The starting design is a nanobody modelled against a LysR family transcriptional regulator from the Pseudomonas syringae group. Its structures and every effect on binding are a prediction model's presumably reasonable estimates, not measurements.

Target sequence: MTITRTAWPCWSEAILRSKSEPQGRVVISCPPALAAMGFNETIARFAAEHPKVQIQVESTNRRVDPLTENIDIALRVRFPPLEDDGLVVKKLGHSAQRLVARADLAARLSATPSLDALSTLPSLDMPSSNHEHRWLLETQPGHYAEIRHTPRLISSDLDMMLQAALQGVGVAQLPELIVREALQDGRLVELFSEHRPKCGIVHAVFASRRGLLPAVRGLLDVFETSFKELSLSPDSLYCSLNRTNSRIQDH

Starting nanobody: EVQLVESGGGLVQPGGSLRLSCAASGFAIRYITMSWVRQAPGKGLEWIGRILPNGNTNYNPSLKSLVTISRDNSKNTLYLQMNSLRAEDTATYYCARDLLAGSDDPLYGIDYWGQGTTVTVSS

Predicted complex (target, then binder):
């Protein structure tokens, strides 16, 4: 969009666009997982509030390059350790993770199970580049036990994983926002809440700050605000506070 | 093997209080929805309430002000506190495991029942 509007010497047009209300076309790349976590609502609300903006959302798990692919904002979730890919990065917050299952799978665990008992349960996972599937579960701040598993269903679609978990197919690691309602009403149960999985880090990635349109700036601002509000829920705060049992009082 | 053993029943005077216990073994109650159910002599089953794995409780609206369900996960034990007991609260009280919480029928997902403990409210 901004690439197609280079005109010498259009200082007054650039100034007016930068000071005007959000308008014009914005292309967003969004992983389906983030869409399900509430980004669809945030984008839709922004569009409703700014009728002069045209928004195109491309759902993909592919690592999109905003510089070469005509994308204004690429949303990403990464797990530490992070790779530096040289783009402008705005950290939006953390994605709390939960290890969940339907109660009948949880009932197969003994009264005082060890983490190794997880290997005896069927599981679900996202695709892995090396075909290895594991959970990294925190045992002490910054220290993780690695639990290997062999999933019965593999999908990059977190709704597919959620539906399979709800049907009792296996144990899954899922974002807290995805499972919040099912945990509240008991359709799913959290396993090993003292040993929660490593948190993901949510980013917005974009080409350059020079010449950013009000619509792009506006979207980045609402992404940050909306995600901070979601991540400040009691169940989402663990990523920021270094594993604290006192926060839940779970007895 | 799964076991649920209730205790704490007995004779109590009207207006009194009683706490029932349910010792669970063979599974971790922290992961499972647990219910209390009672059956008065000659009557059907009456669901009292439940506690979900996250600690949230749901109660039969007609009993809500009279009962409190709690648990001690470290002892794998479920509790029912009953206050202001009346003669109509005379019943056998059962601890139950509920694997399919979220159904409109609160008894639907119960897969295992304890033997029960009898509470008699009489002057």
């Amino acid at each position: 969009m901004t690439i197609t509007r280079t005109a010498w010497p259009c200082w007054s047009e650039a100034i007016l666009r930068s000071k005007s209300e959000p308008q014009g076309r914005v292309v967003i790349s969004c992983p389906p997982a983030l869409a399900a976590m509430g980004f669809n609502e945030t984008i839709a609300r922004f569009a409703a509030e700014h009728p002069k903006v045209q928004i195109q959302v491309e759902s993909t798990n592919r690592r999109v390059d905003p510089l070469t692919e005509n994308i204004d904002i690429a949303l990403r979730v990464r797990f530490p350790p992070l790779e530096d890919d040289g783009l402008v990065v705005k950290k939006l917050g953390h994605s709390a993770q939960r290890l969940v299952a339907r109660a009948d799978l949880a009932a197969r665990l003994s009264a005082t199970p060890s983490l190794d008992a997880l290997s005896t349960l069927p599981s679900l996972d996202m695709p892995s580049s090396n075909h290895e599937h594991r959970w990294l579960l925190e045992t002490q701040p910054g220290h993780y036990a690695e639990i290997r598993h062999t999933p019965r269903l593999i999908s990059s679609d977190l709704d597919m994983m959620l539906q399979a978990a709800l049907q009792g197919v296996g144990v899954a690691q899922l974002p807290e926002l995805i499972v919040r309602e099912a945990l509240q009403d008991g359709r799913l149960v959290e396993l090993f809440s003292e040993h929660r999985p490593k948190c993901g880090i949510v980013h917005a990635v974009f080409a350059s700050r020079r010449g950013l349109l009000p619509a792009v700036r506006g979207l980045l601002d609402v992404f940050e605000t909306s995600f901070k509000e979601l991540s400040l829920s009691p169940d989402s705060l663990y990523c920021s506070l270094n594993r604290t049992n006192s926060r839940i009082q779970d007895h | 093997e799964v076991q649920l053993v209730e205790s704490g029943g007995g004779l109590v005077q009207p207006g009194g209080s009683l706490r029932l216990s349910c010792a669970a073994s063979g599974f971790a109650i922290r992961y499972i929805t647990m219910s209390w159910v009672r059956q008065a002599p000659g009557k059907g089953l009456e669901w009292i309430g439940r506690i979900l794995p996250n600690g949230n409780t749901n109660y039969n609206p007609s009993l809500k002000s009279l009962v409190t369900i709690s648990r001690d996960n470290s002892k794998n034990t479920l509790y029912l506190q009953m206050n202001s007991l009346r003669a109509e609260d005379t019943a056998t009280y059962y601890c139950a495991r509920d694997l399919l919480a979220g159904s409109d029928d609160p008894l639907y997902g119960i897969d295992y029942w304890g033997q029960g403990t009898t509470v008699t409210v009489s002057s």

Residues are numbered sequentially along each chain, not by an antibody scheme. The binder sits mainly across two stretches of helix and loop on the target, R102 to P113 and L183 to E194.

In CDR1, A28 rests on target A111, R30 forms a salt bridge with target E194, and I32 lies against target A103, A106 and A107. Binder Y31 meets target A106, E190 and L191 and hydrogen bonds to the backbone of target F192. In CDR2, L52 touches target D185, P53 touches target V189, and N54 hydrogen bonds to the backbone of target L183. CDR3 places L99 against target A103 and D104, while framework N73 contacts target H251 and bonds to its backbone.

Each step edits the parent, the best design so far, and is judged against it.

## Step 1: Y31L

Can leucine stand in for tyrosine in CDR1?

Result: Y31L is predicted to destabilize the complex and is dropped. The tyrosine lies against target A106, E190 and L191 and bonds to the F192 backbone. Leucine has neither ring nor hydroxyl, which may explain the loss, though the variant has no reliable pose.

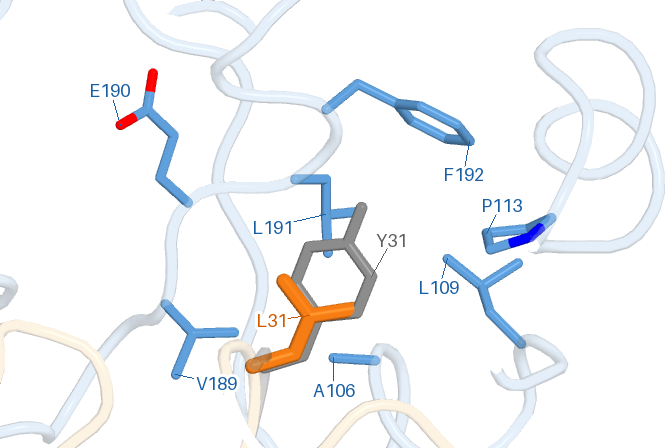
Y31L near target A106, L109, P113 and V189 to F192, with the old side chain gray, the new one orange and target residues blue. Dashes in these pictures mark polar contacts in a single prediction; the text counts only contacts that most of the models share.

## Step 2: L52S

What does a small polar side chain do at this CDR2 position?

Result: The prediction is that L52S destabilizes the complex, so leucine stays. The variant cannot be placed with confidence, but serine is plausibly too short to cover target D185 as leucine does.

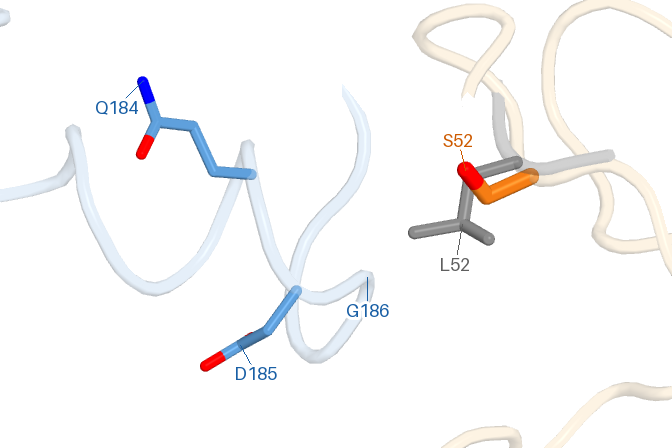
L52S beside target Q184, D185 and G186.

## Step 3: D98T

What follows when threonine replaces aspartate at the base of CDR3?

Result: D98T is predicted to stabilize the complex greatly and is carried forward. Neither side chain touches the target steadily, yet binder Y31 gains contacts with target L109 and V189. The effect seems indirect: removing a charge or adding a branched side chain may change how the loops settle.

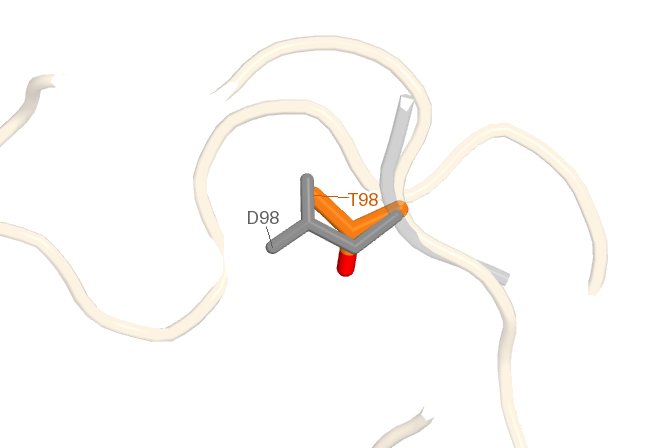
D98T, with no target residue close enough to be drawn.

## Step 4: L52H/N54F

How does CDR2 take a pair of rings?

Result: Strong destabilization is predicted for L52H/N54F, and the parent stands. The edits replace the leucine on target D185 and the asparagine bonded to target L183. The rings may crowd this helix end, but no dependable pose emerges and neither edit can be blamed alone.

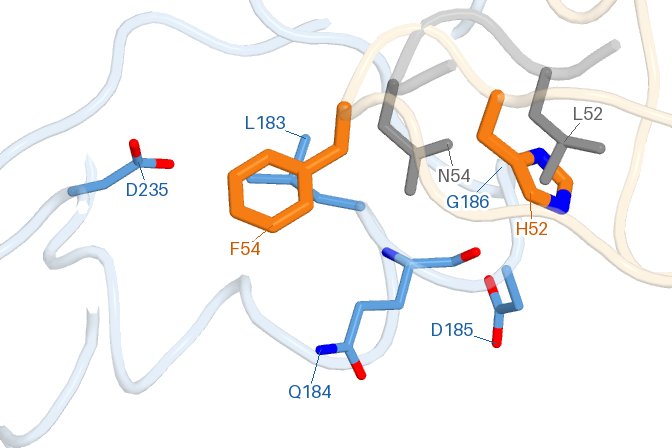
L52H/N54F with target L183 to G186 and D235.

## Step 5: A101M

What happens when a CDR3 alanine grows into methionine?

Result: A101M is predicted to stabilize the complex and joins D98T in the parent. Alanine has no lasting target contact, whereas methionine reaches target G186 and R187. Its long, flexible side chain probably helps by covering more of this loop.

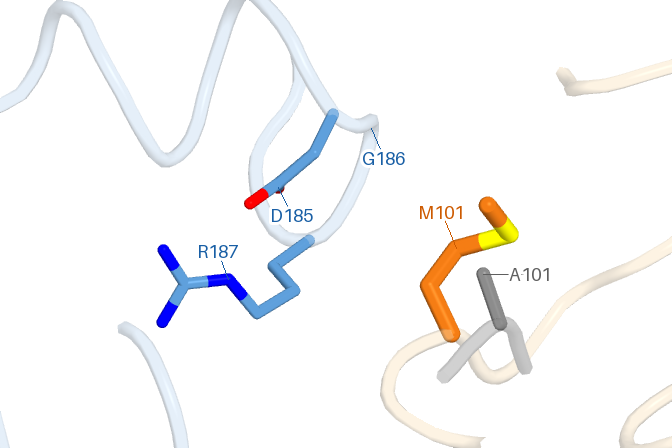
A101M beside target D185, G186 and R187.

## Step 6: L100P

How does proline fare one position earlier in CDR3?

Result: L100P is predicted to destabilize the complex severely and is set aside. In the parent, leucine leans on target R102. Proline lacks that reach and restricts the backbone, and either could matter, but the variant's placement is uncertain.

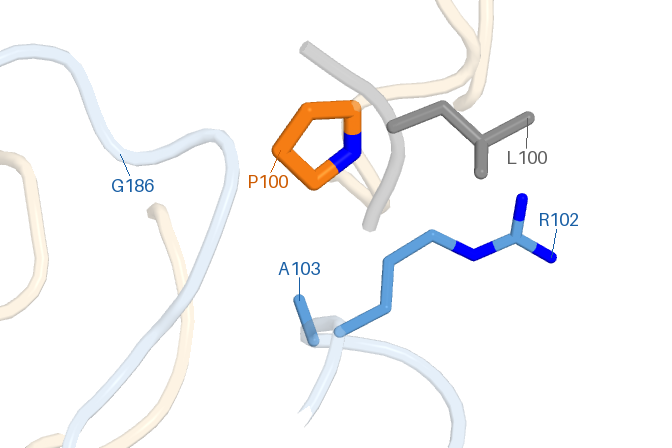
L100P near target R102, A103 and G186.

## Step 7: L99S

Can serine replace the CDR3 leucine that faces the target helix?

Result: A large destabilization is predicted for L99S, so the parent is kept. Leucine covers target A103, D104 and A107, while serine only grazes the first two. Binder I32 also loses target A107, suggesting that L99 and I32 work as one nonpolar patch.

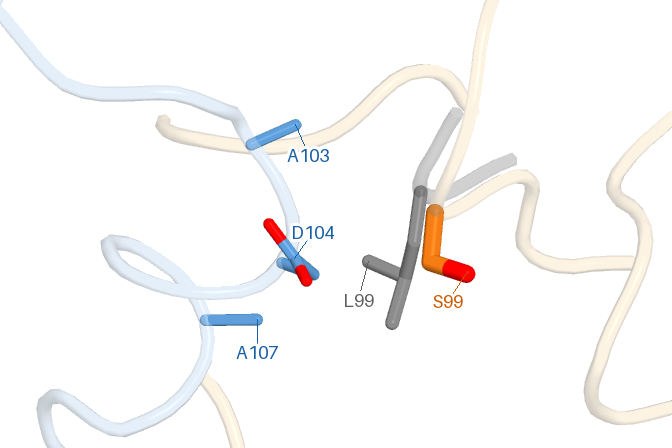
L99S beside target A103, D104 and A107.

## Step 8: Y31F

What if the CDR1 tyrosine keeps its ring but sheds its hydroxyl?

Result: Y31F is predicted to destabilize the complex and is not kept. Phenylalanine retains target A106 and L191 and adds L109 and P113. However, the bond to the target F192 backbone disappears, and binder L99 loses target A107. The added packing apparently does not repay the hydrogen bond.

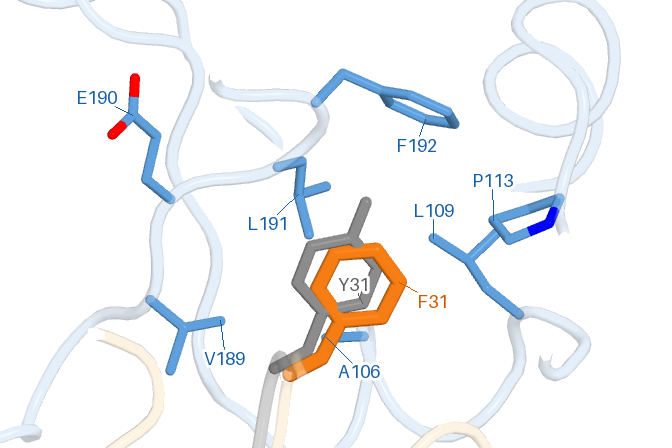
Y31F among target A106, L109, P113 and V189 to F192.

## Step 9: Y31I/M101N

What comes of isoleucine in CDR1 together with asparagine in CDR3?

Result: The pair is predicted to destabilize the complex sharply, leaving the parent unchanged. Isoleucine cannot supply tyrosine's bond to target F192, and asparagine is shorter and more polar than the methionine on target G186 and R187. Both may contribute, but no trustworthy pose shows how.

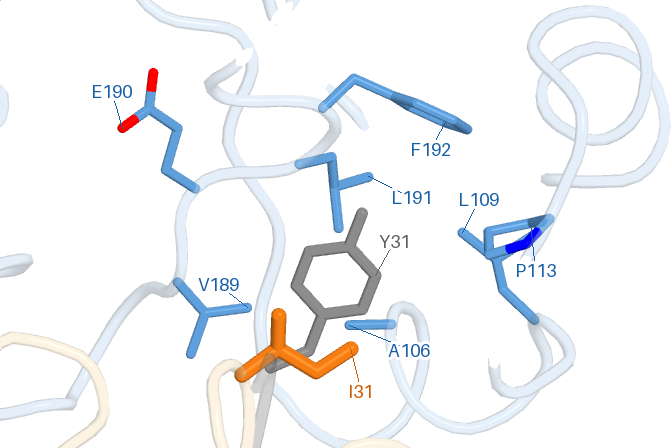
The Y31I edit near target A106, L109, P113 and V189 to F192.

## Step 10: I32E/N54V

How do a new charge in CDR1 and a valine in CDR2 combine?

Result: I32E/N54V is predicted to destabilize the complex greatly and is discarded. Glutamate brings a charge to where isoleucine meets the nonpolar target A103 and A107, and valine's side chain cannot bond to target L183. The charge is a plausible cause, but it is not tested alone and the pose is unresolved.

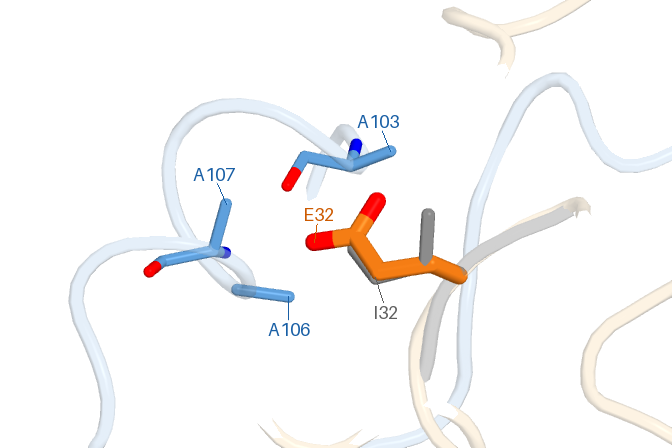
I32E, with the variant laid onto the parent's pose, beside target A103, A106 and A107.

## Step 11: R30Y

Can tyrosine take over from arginine in CDR1?

Result: Destabilization is predicted for R30Y, so arginine remains. The salt bridge with target E194 gives way to a hydrogen bond with target S193. Binder Y31 also loses its bond to target F192, and binder L99 loses target A107, so the charge pair may help seat the wider interface.

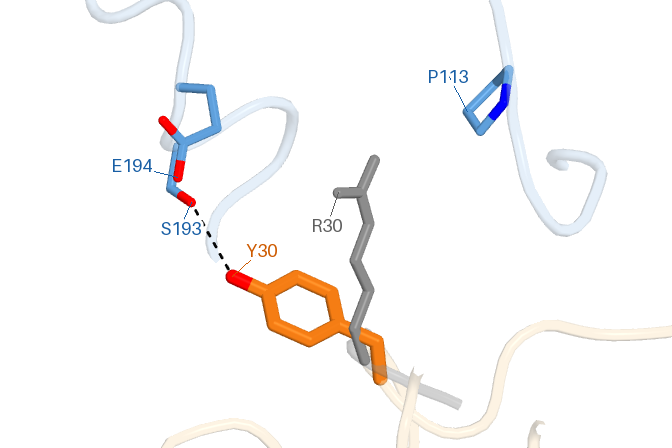
R30Y near target P113, S193 and E194.

## Step 12: N54H/L99G

What do histidine in CDR2 and glycine in CDR3 do together?

Result: They are predicted to destabilize the complex heavily, and neither is kept. Glycine removes the side chain covering target A103, D104 and A107, while histidine replaces the asparagine bonded to target L183. The outcome echoes L99S, although the pose is unreliable and the two effects cannot be separated.

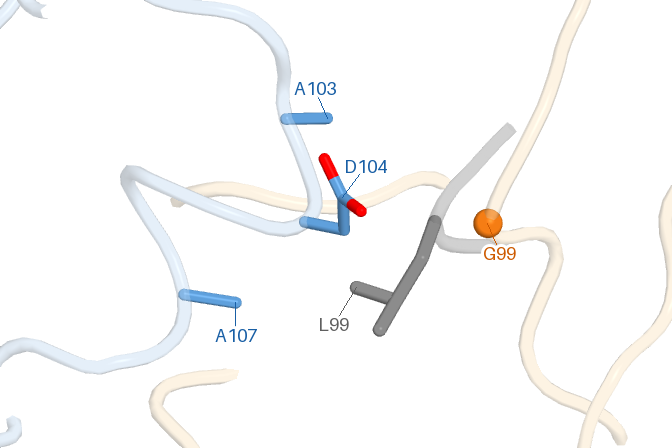
The L99G edit beside target A103, D104 and A107.

## Step 13: F27L/A28M

What if one CDR1 residue shrinks while its neighbour grows?

Result: F27L/A28M is predicted to destabilize the complex strongly, and the parent holds. Binder F27 only brushes target A107 and L109 to A111, while A28 rests on target A111. The ring may support the loop's shape, or methionine may not fit; without a settled pose, the contacts cannot decide.

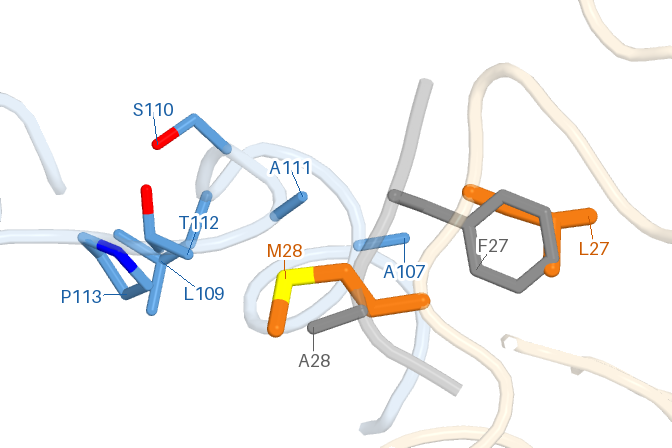
F27L/A28M with target A107 and L109 to P113.

## Step 14: N54A/L107F

What follows from alanine in CDR2 paired with phenylalanine in CDR3?

Result: N54A/L107F is predicted to stabilize the complex and becomes the parent. Alanine gives up the bond to target L183 and hardly touches it, but binder N56 gains a bond to the target Q184 backbone. Binder position 107 has no steady target contact before or after. Alanine may let CDR2 resettle, or phenylalanine may brace CDR3, so neither earns the credit alone.

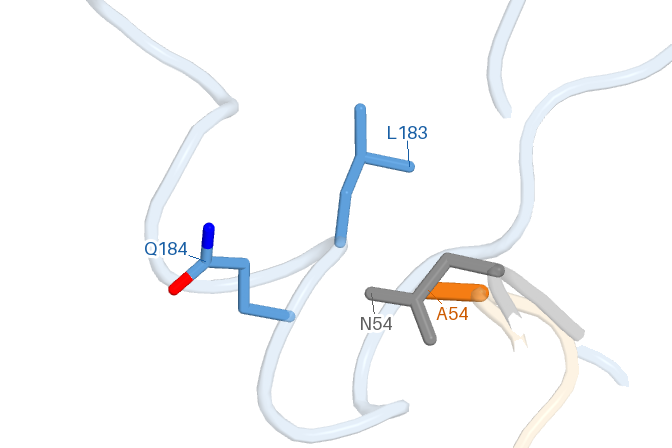
The N54A edit beside target L183 and Q184.

## Step 15: Y31F

How does removing the tyrosine's hydroxyl play out in this new parent?

Result: Y31F is again predicted to destabilize the complex, and tyrosine stays. Phenylalanine keeps target A106, L109 and L191 and adds P113, but loses the bond to the F192 backbone. The same outcome in two backgrounds strengthens the case for the hydroxyl.

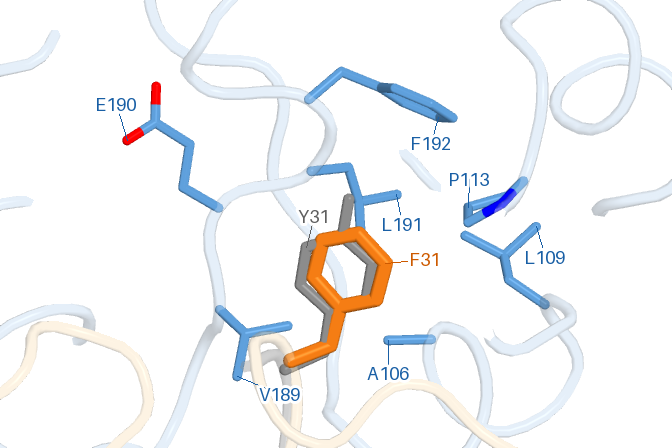
Y31F among target A106, L109, P113 and V189 to F192.

## The best design and what the target wants

The best design carries N54A/D98T/A101M/L107F. It is predicted to form a far more stable complex than the start, with moderate confidence in the modelled interface.

Final nanobody: EVQLVESGGGLVQPGGSLRLSCAASGFAIRYITMSWVRQAPGKGLEWIGRILPAGNTNYNPSLKSLVTISRDNSKNTLYLQMNSLRAEDTATYYCARTLLMGSDDPFYGIDYWGQGTTVTVSS

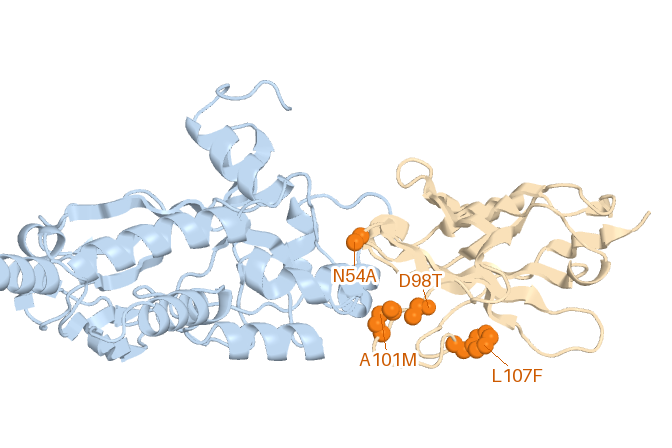
The final complex, with the target pale blue, the binder pale orange and side chains that differ from the start as orange spheres.

In CDR1, the predictions favor tyrosine at 31, whose ring lies against target A106, L109 and L191 while it bonds to the F192 backbone. Beside it they favor arginine at 30, opposite target E194. The alanine-rich target helix appears to want nonpolar cover from binder I32 and L99. Sizeable nonpolar side chains also suit binder positions 52, 100 and 101, with leucines on target D185 and R102 and methionine on target G186.

Away from direct contact, the predictions favor threonine over aspartate at binder 98. They favor binder A54 and F107 as a pair, with N56 bonding to the target Q184 backbone.

They disfavor losing the hydroxyl at binder 31 or the salt bridge at 30, serine at 52 or 99, and proline at 100. On the weaker evidence of paired edits, they also argue against a negative charge at 32 and added bulk at 28 or 54.